# Nanobody substitutions against a thioesterase domain-containing protein

Target, a thioesterase domain-containing protein from Betaproteobacteria (possibly a single domain): MLGAMLDDVTAVLVTATLEPGAFCATLSLNTSFLAPAGVGTLNGRASFERRGANICNVRGEIWQGDTLVASAAAVCMVRRPRQAAAQVRPDR

Starting nanobody, numbered sequentially like the target: QVQLQESGGGLVQPGGSLRLSCAASGTTSMNGPMGWYRQAPGKERELVASIYNERFTAYAESVEGRFTISRDNVKNTLYLQMNSLKPEDTAMYYCRDNDTHSWGQGTQVTVSS

The two are predicted to dock like this:
Amino acid sequence: MLGAMLDDVTAVLVTATLEPGAFCATLSLNTSFLAPAGVGTLNGRASFERRGANICNVRGEIWQGDTLVASAAAVCMVRRPRQAAAQVRPDR
Amino acid sequence: QVQLQESGGGLVQPGGSLRLSCAASGTTSMNGPMGWYRQAPGKERELVASIYNERFTAYAESVEGRFTISRDNVKNTLYLQMNSLKPEDTAMYYCRDNDTHSWGQGTQVTVSS
Repeated sequence: MLGAMLDDVTAVLVTATLEPGAFCATLSLNTSFLAPAGVGTLNGRASFERRGANICNVRGEIWQGDTLVASAAAVCMVRRPRQAAAQVRPDR
Repeated sequence: QVQLQESGGGLVQPGGSLRLSCAASGTTSMNGPMGWYRQAPGKERELVASIYNERFTAYAESVEGRFTISRDNVKNTLYLQMNSLKPEDTAMYYCRDNDTHSWGQGTQVTVSS
């Protein structure tokens, strides 16, 4: 459950910075489980460690109140639905 | 296939509150991740808040503690409660279904003294 939440929160951060129709696909997600989660709401945070044109490194966190429950380092690939050959010549 | 319609925006004084709504229709399932995004003129669009399920939410640092995302699966409606509004919160706010990559048309929020 926490892994999927970390994957989601890191992906939505990247997707927010992209043009319409583009989105983020997670290439890797390295998680650390730091404290047990209790009953109640969990809050996610994400931030860029590195923001490239096609590859981003993103830190994700899950908090419960003031307790950091889990964290992750994600590598995300920008996906653009249009074919690259249709927009970009191969020699570029 | 999901259709999203935002409402609840408007003009408000600093320190005020607004509640945004995003009604989902079509073949929607309100069980997946959804979110609120905003874009001010001349700036990149940014994540404001997202919800994966009733227990898991995410917020931009600039709105944490002031905004609350929630949803009502019976009404198929996503909400954003915005409290303690600041001029820097002025933007077009968009609802998004992350599973279908569908965007609403947006609702304007203007915070002006």

All structures and binding effects described here are computational predictions, and none comes from experiment.

## Trial 1: F56H and T57V

The CDR2 substitutions F56H and T57V reduce predicted binding relative to the starting design, which is the initial parent. Position 56 becomes more polar and position 57 loses a hydroxyl. Neither design is placed reliably on the target, so contacts cannot explain the difference.

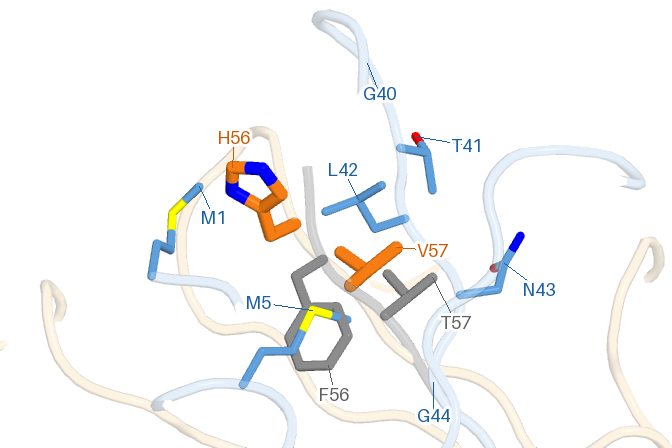
F56H and T57V near target M1, M5 and G40 to G44, with old side chains gray, new ones orange and target residues blue. In every panel, a dashed line is a polar contact in that particular model; the text goes by what most predictions agree on, which may be fewer bonds.

## Trial 2: N53S and F56N

With N53S and F56N in CDR2, predicted affinity is lower. The pair shortens one polar side chain and exchanges an aromatic ring for an amide. The binding mode remains uncertain, and neither substitution can be singled out.

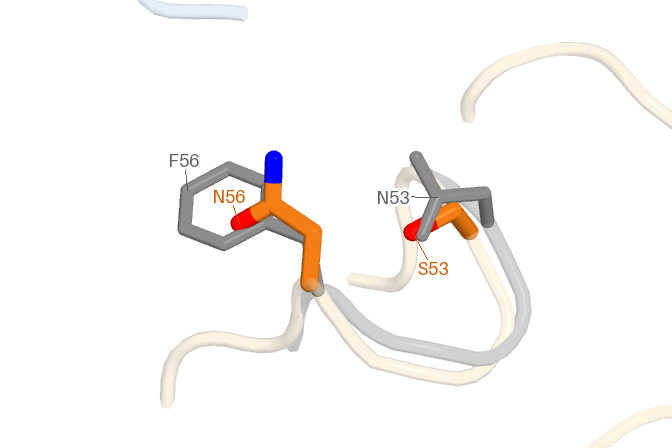
N53S and F56N, with the parent laid onto the new pose and no target residue close enough to be drawn.

## Trial 3: F56S

F56S alone reduces predicted binding. Every variant so far replaces this phenylalanine with something more polar, which suggests that its hydrophobic bulk helps the starting design. Without a dependable model of the complex, that idea cannot be tied to a contact.

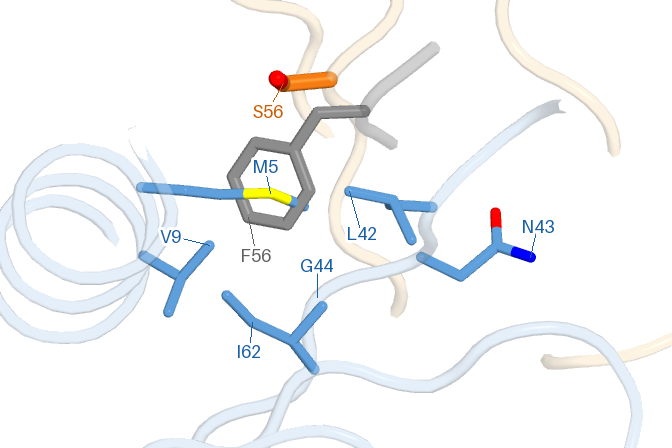
F56S beside target M5, V9, L42, N43, G44 and I62.

## Trial 4: R55H and N98D

Combining R55H in CDR2 with N98D in CDR3 lowers predicted affinity. Both make the binder's net charge more negative, but its position on the target is still unresolved and the cause is unclear. The starting design remains the parent.

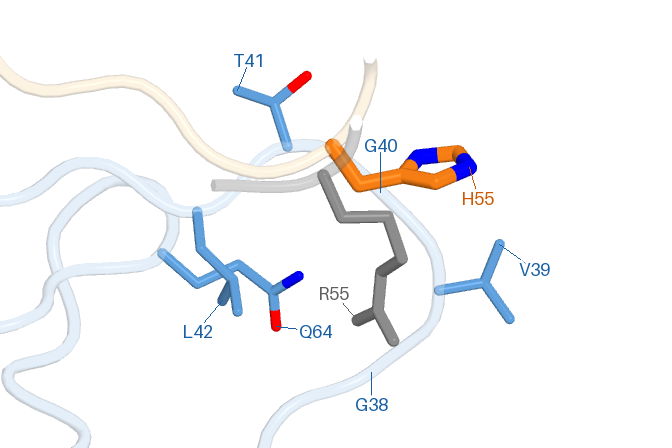
R55H beside target G38 to L42 and Q64.

## Trial 5: Y52K

Y52K in CDR2 improves predicted binding. The complex now has a credible arrangement, in which binder K52 rests against D8 on a target helix. A flexible, positively charged side chain plausibly suits this acidic site better than a tyrosine ring, although the modelled contact is packing and not a salt bridge. The variant becomes the parent.

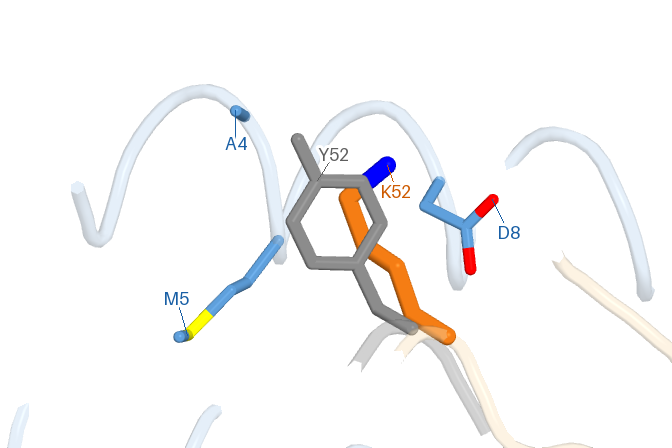
Y52K beside target A4, M5 and D8.

## Trial 6: P33L, N98D and T100L

Predicted affinity is much higher with P33L in CDR1 and N98D and T100L in CDR3. Binder P33 only grazes target D8, whereas L33 lies against both D8 and V12, one helical turn apart. Binder D98 also sits more firmly on target V12 than N98 does. Position 100 makes no consistent contact as either residue.

Elsewhere, binder K52 moves from packing against target D8 to forming a salt bridge with it, and binder F56 loses its contact with target L42. A closer fit along the helix may explain the gain, but this trial cannot apportion it. All three substitutions are carried forward.

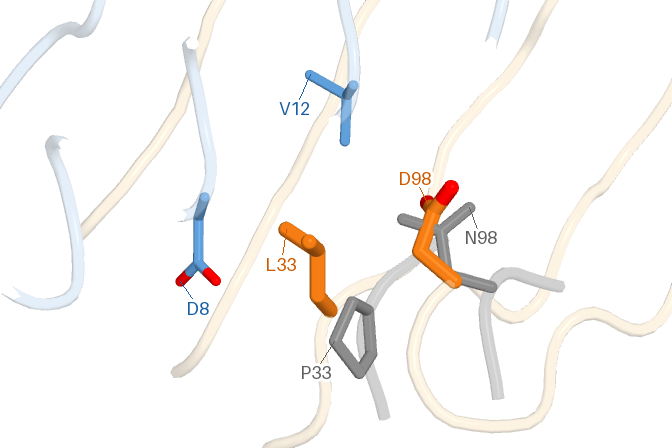
P33L and N98D beside target D8 and V12.

## Trial 7: L33W, T57L and R96F

Together, L33W, T57L and R96F greatly reduce predicted binding. Binder W33 keeps the contacts with target D8 and V12 and extends to T15, which binder position 96 touches as either arginine or phenylalanine. Binder L57 retains the backbone hydrogen bonds to target L42 and G44, but exchanges threonine's hydrogen bond to N43 for packing against T41.

In the framework, binder E44 no longer touches target T17, and binder R45 loses its hydrogen bond to the backbone of target A16. The bulkier residues may shift the nanobody enough to loosen this edge of the interface.

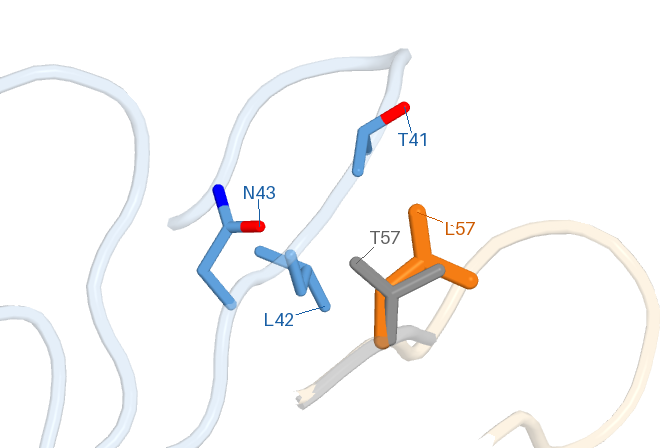
T57L beside target T41, L42 and N43.

## Trial 8: H101L

H101L in CDR3 makes predicted affinity much lower. In the parent, binder H101 just brushes F23 on a target strand, while the variant has no reliable placement at all. Such a light contact does not readily explain so large an effect.

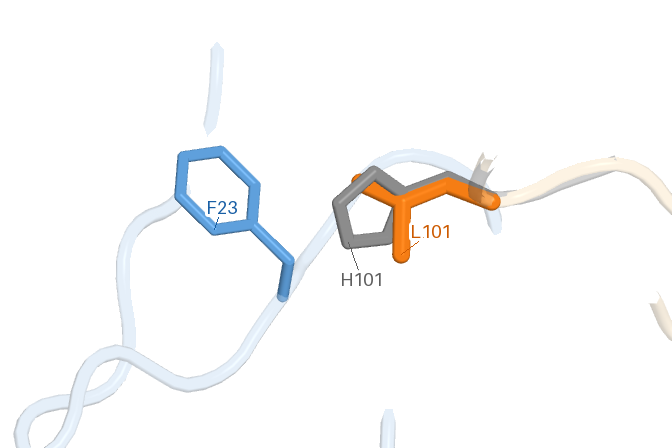
H101L beside target F23, with the variant laid onto the parent's pose.

## Trial 9: L33I

Predicted binding is sharply reduced by L33I. The parent's leucine covers target D8 and V12, but with isoleucine the complex is no longer modelled with confidence. The two residues match in size and are both hydrophobic, so shape probably matters: isoleucine branches closer to the backbone and may fit the helix poorly.

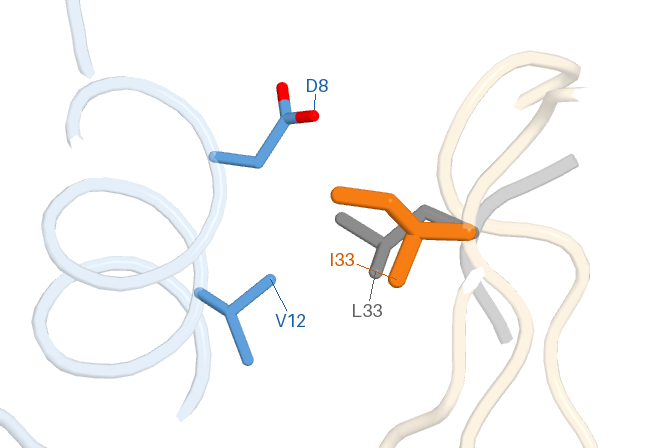
L33I beside target D8 and V12.

## Trial 10: S29D and H101L

Pairing S29D in CDR1 with H101L lowers predicted affinity. Binder position 29 has no persistent target contact before or after, and L101 skims target F23 much as histidine does. The framework hydrogen bond from binder R45 to the backbone of target A16 is lost. The decline is milder than with H101L alone, for reasons the contacts do not reveal.

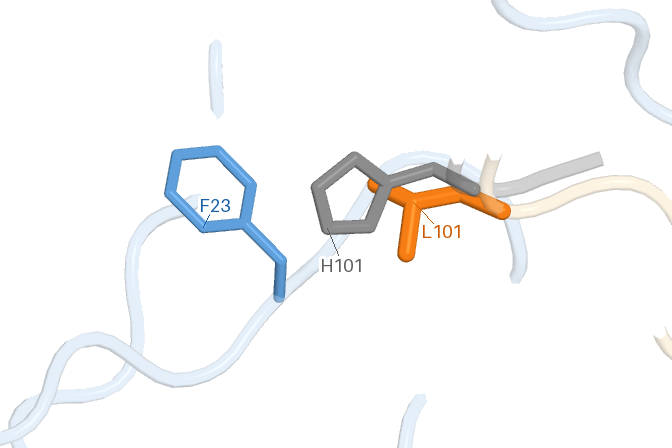
H101L beside target F23.

## Trial 11: M30P and H101L

When H101L is combined with M30P in CDR1, predicted binding is greatly reduced. Binder M30 has no stable contact in the parent, H101 has only its light touch on target F23, and the variant's binding mode is uncertain. Proline could constrain CDR1, but H101L alone already produces a large loss.

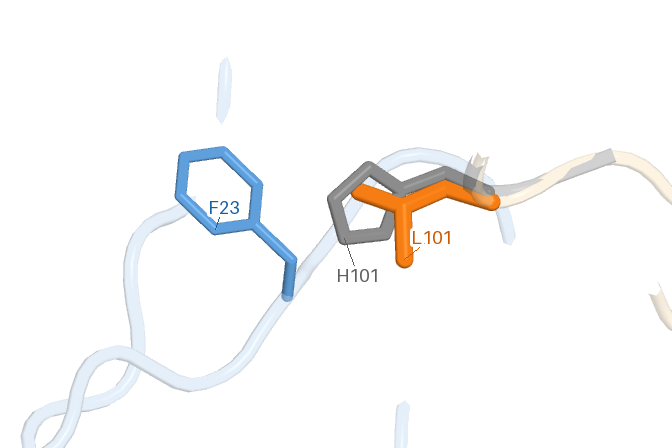
H101L beside target F23, with the variant superimposed on the parent's pose.

## Trial 12: L33T

L33T gives a much lower predicted affinity. Binder T33 forms a hydrogen bond to target D8 but gives up leucine's packing against D8 and V12. The new polar contact appears to be a poor exchange for nonpolar coverage of the helix.

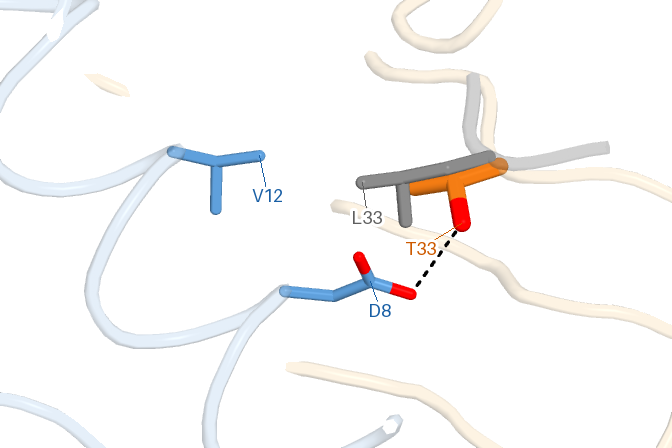
L33T beside target D8 and V12.

## Trial 13: L33F

With L33F, predicted binding is strongly reduced. Leucine's fit against target D8 and V12 gives way to a complex that cannot be modelled reliably. A rigid aromatic ring may be too large or too flat here, and hydrophobicity alone seems insufficient.

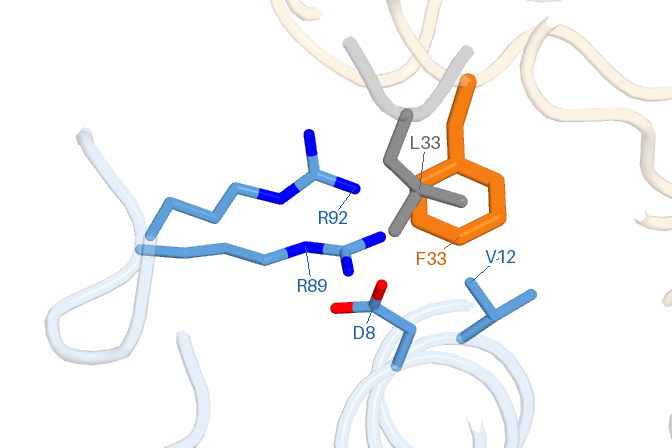
L33F with target D8, V12, R89 and R92.

## Trial 14: L33P

Restoring the original proline through L33P lowers predicted affinity by a large margin. No trustworthy placement remains, and proline presumably lacks the reach to cover target D8 and V12. Because binder D98 and L100 are retained, this reversion shows that the gain in trial 6 depends on L33, though the other two may still contribute.

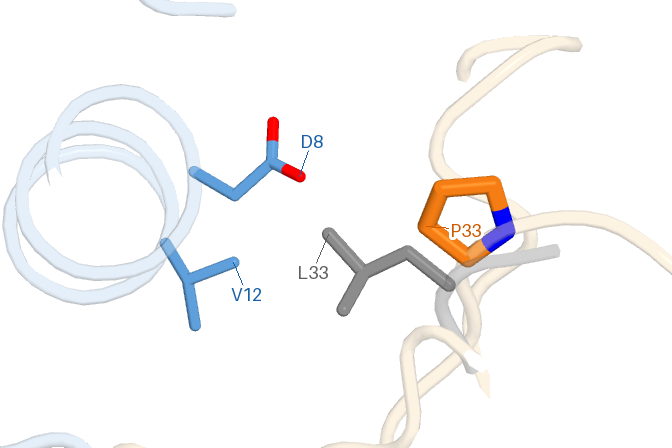
L33P beside target D8 and V12.

## Trial 15: N53G and T57V

Predicted binding is improved by N53G and T57V in CDR2. Binder position 53 makes no lasting contact as either residue. Binder V57 keeps the backbone hydrogen bonds to L42 and G44 on the target strand, and leans against N43 where threonine forms a hydrogen bond.

Valine has nearly the shape of threonine and favors an extended backbone, which may suit this strand pairing, while glycine may ease the preceding turn. Neither is tested alone, and T57V is also part of the unfavorable pair in trial 1. Both substitutions pass into the new parent.

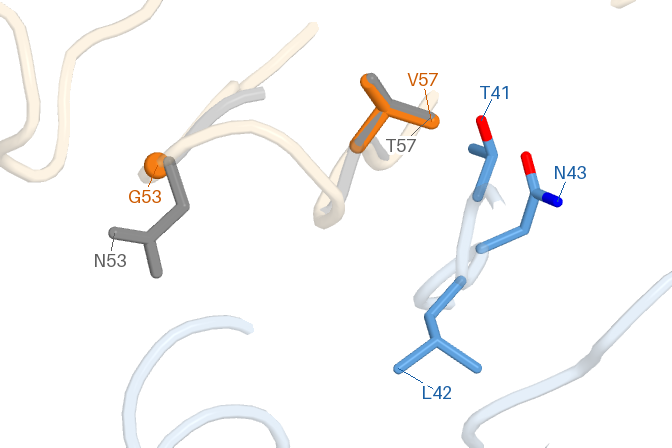
N53G and T57V near target T41, L42 and N43.

## Trial 16: E54K and F56P

E54K and F56P in CDR2 leave predicted binding essentially unchanged. Binder position 54 has no regular target contact with either charge. Binder F56 covers a largely nonpolar patch formed by target M5, V9, G44 and I62, whereas P56 only glances off L42. Binder R55 also loses its hydrogen bonds to the backbone of target G38, G40 and L42.

New contacts may offset these losses: binder Y37 meets target T15, binder V57 meets target M5, and a backbone hydrogen bond links binder Y59 with target N43. The parent is retained.

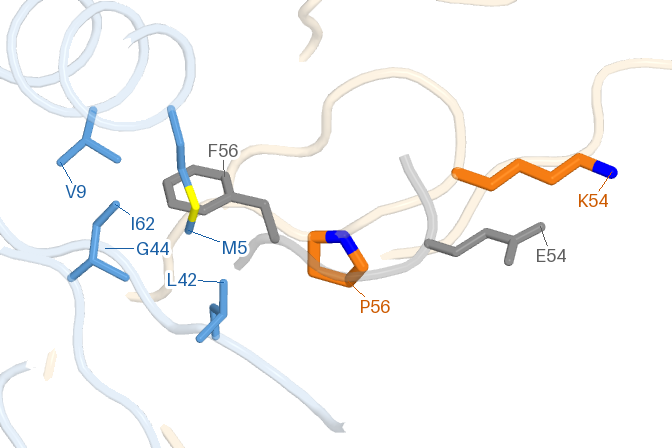
E54K and F56P near target M5, V9, L42, G44 and I62.

## Trial 17: H101L

In the current parent, H101L lowers predicted affinity. Here binder H101 sits against target F23, and L101 fails to maintain a contact. Histidine's flat ring may suit the aromatic partner better, but this is at most a partial explanation, since trial 10 shows a decline with the light contact preserved. The substitution is not kept.

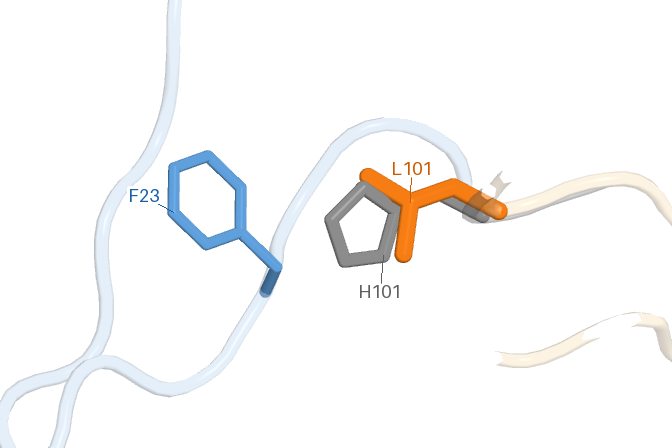
H101L beside target F23.

## Final design

The best design is that of trial 15, carrying P33L, Y52K, N53G, T57V, N98D and T100L. Its predicted binding is greatly improved over the start, and its interface is modelled with confidence.

Final sequence: QVQLQESGGGLVQPGGSLRLSCAASGTTSMNGLMGWYRQAPGKERELVASIKGERFVAYAESVEGRFTISRDNVKNTLYLQMNSLKPEDTAMYYCRDDDLHSWGQGTQVTVSS

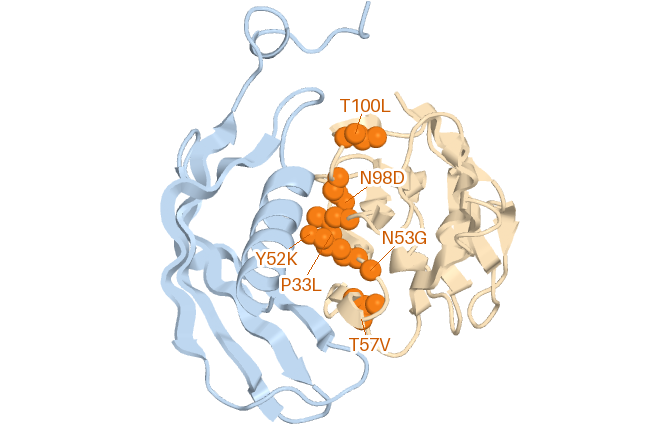
The whole final complex, with the target pale blue, the binder pale orange and side chains that differ from the start as orange spheres.

## What the target wants from a binder

At the target helix, the predictions favor a positive charge at binder position 52 to pair with D8, and leucine at position 33 to cover D8 and V12. Binder L47 and D98 also contact target V12, and binder R96 contacts target T15.

Along the target strand, they favor a CDR2 backbone that hydrogen-bonds to L42 and G44, with valine at position 57 accompanied by glycine at 53. Binder R55 reaches the backbone of the adjoining target loop, and binder F56 covers the patch around target M5, V9 and I62. These contacts of R55 and F56 appear replaceable when others form.

Histidine is preferred at binder position 101, next to target F23. The framework completes the modelled interface: binder Y37 lies against target A16, binder R45 hydrogen-bonds to the backbone of target A16 and L18, and binder E44 and E64 form salt bridges with target R51 and R45, respectively.

The predictions argue against isoleucine, threonine, phenylalanine or proline at position 33, leucine at 101, and bulky hydrophobic substitutions at 33, 57 and 96 together. Polar replacements at 56 are also disfavored, though they are tested only in the starting design, whose binding mode is uncertain.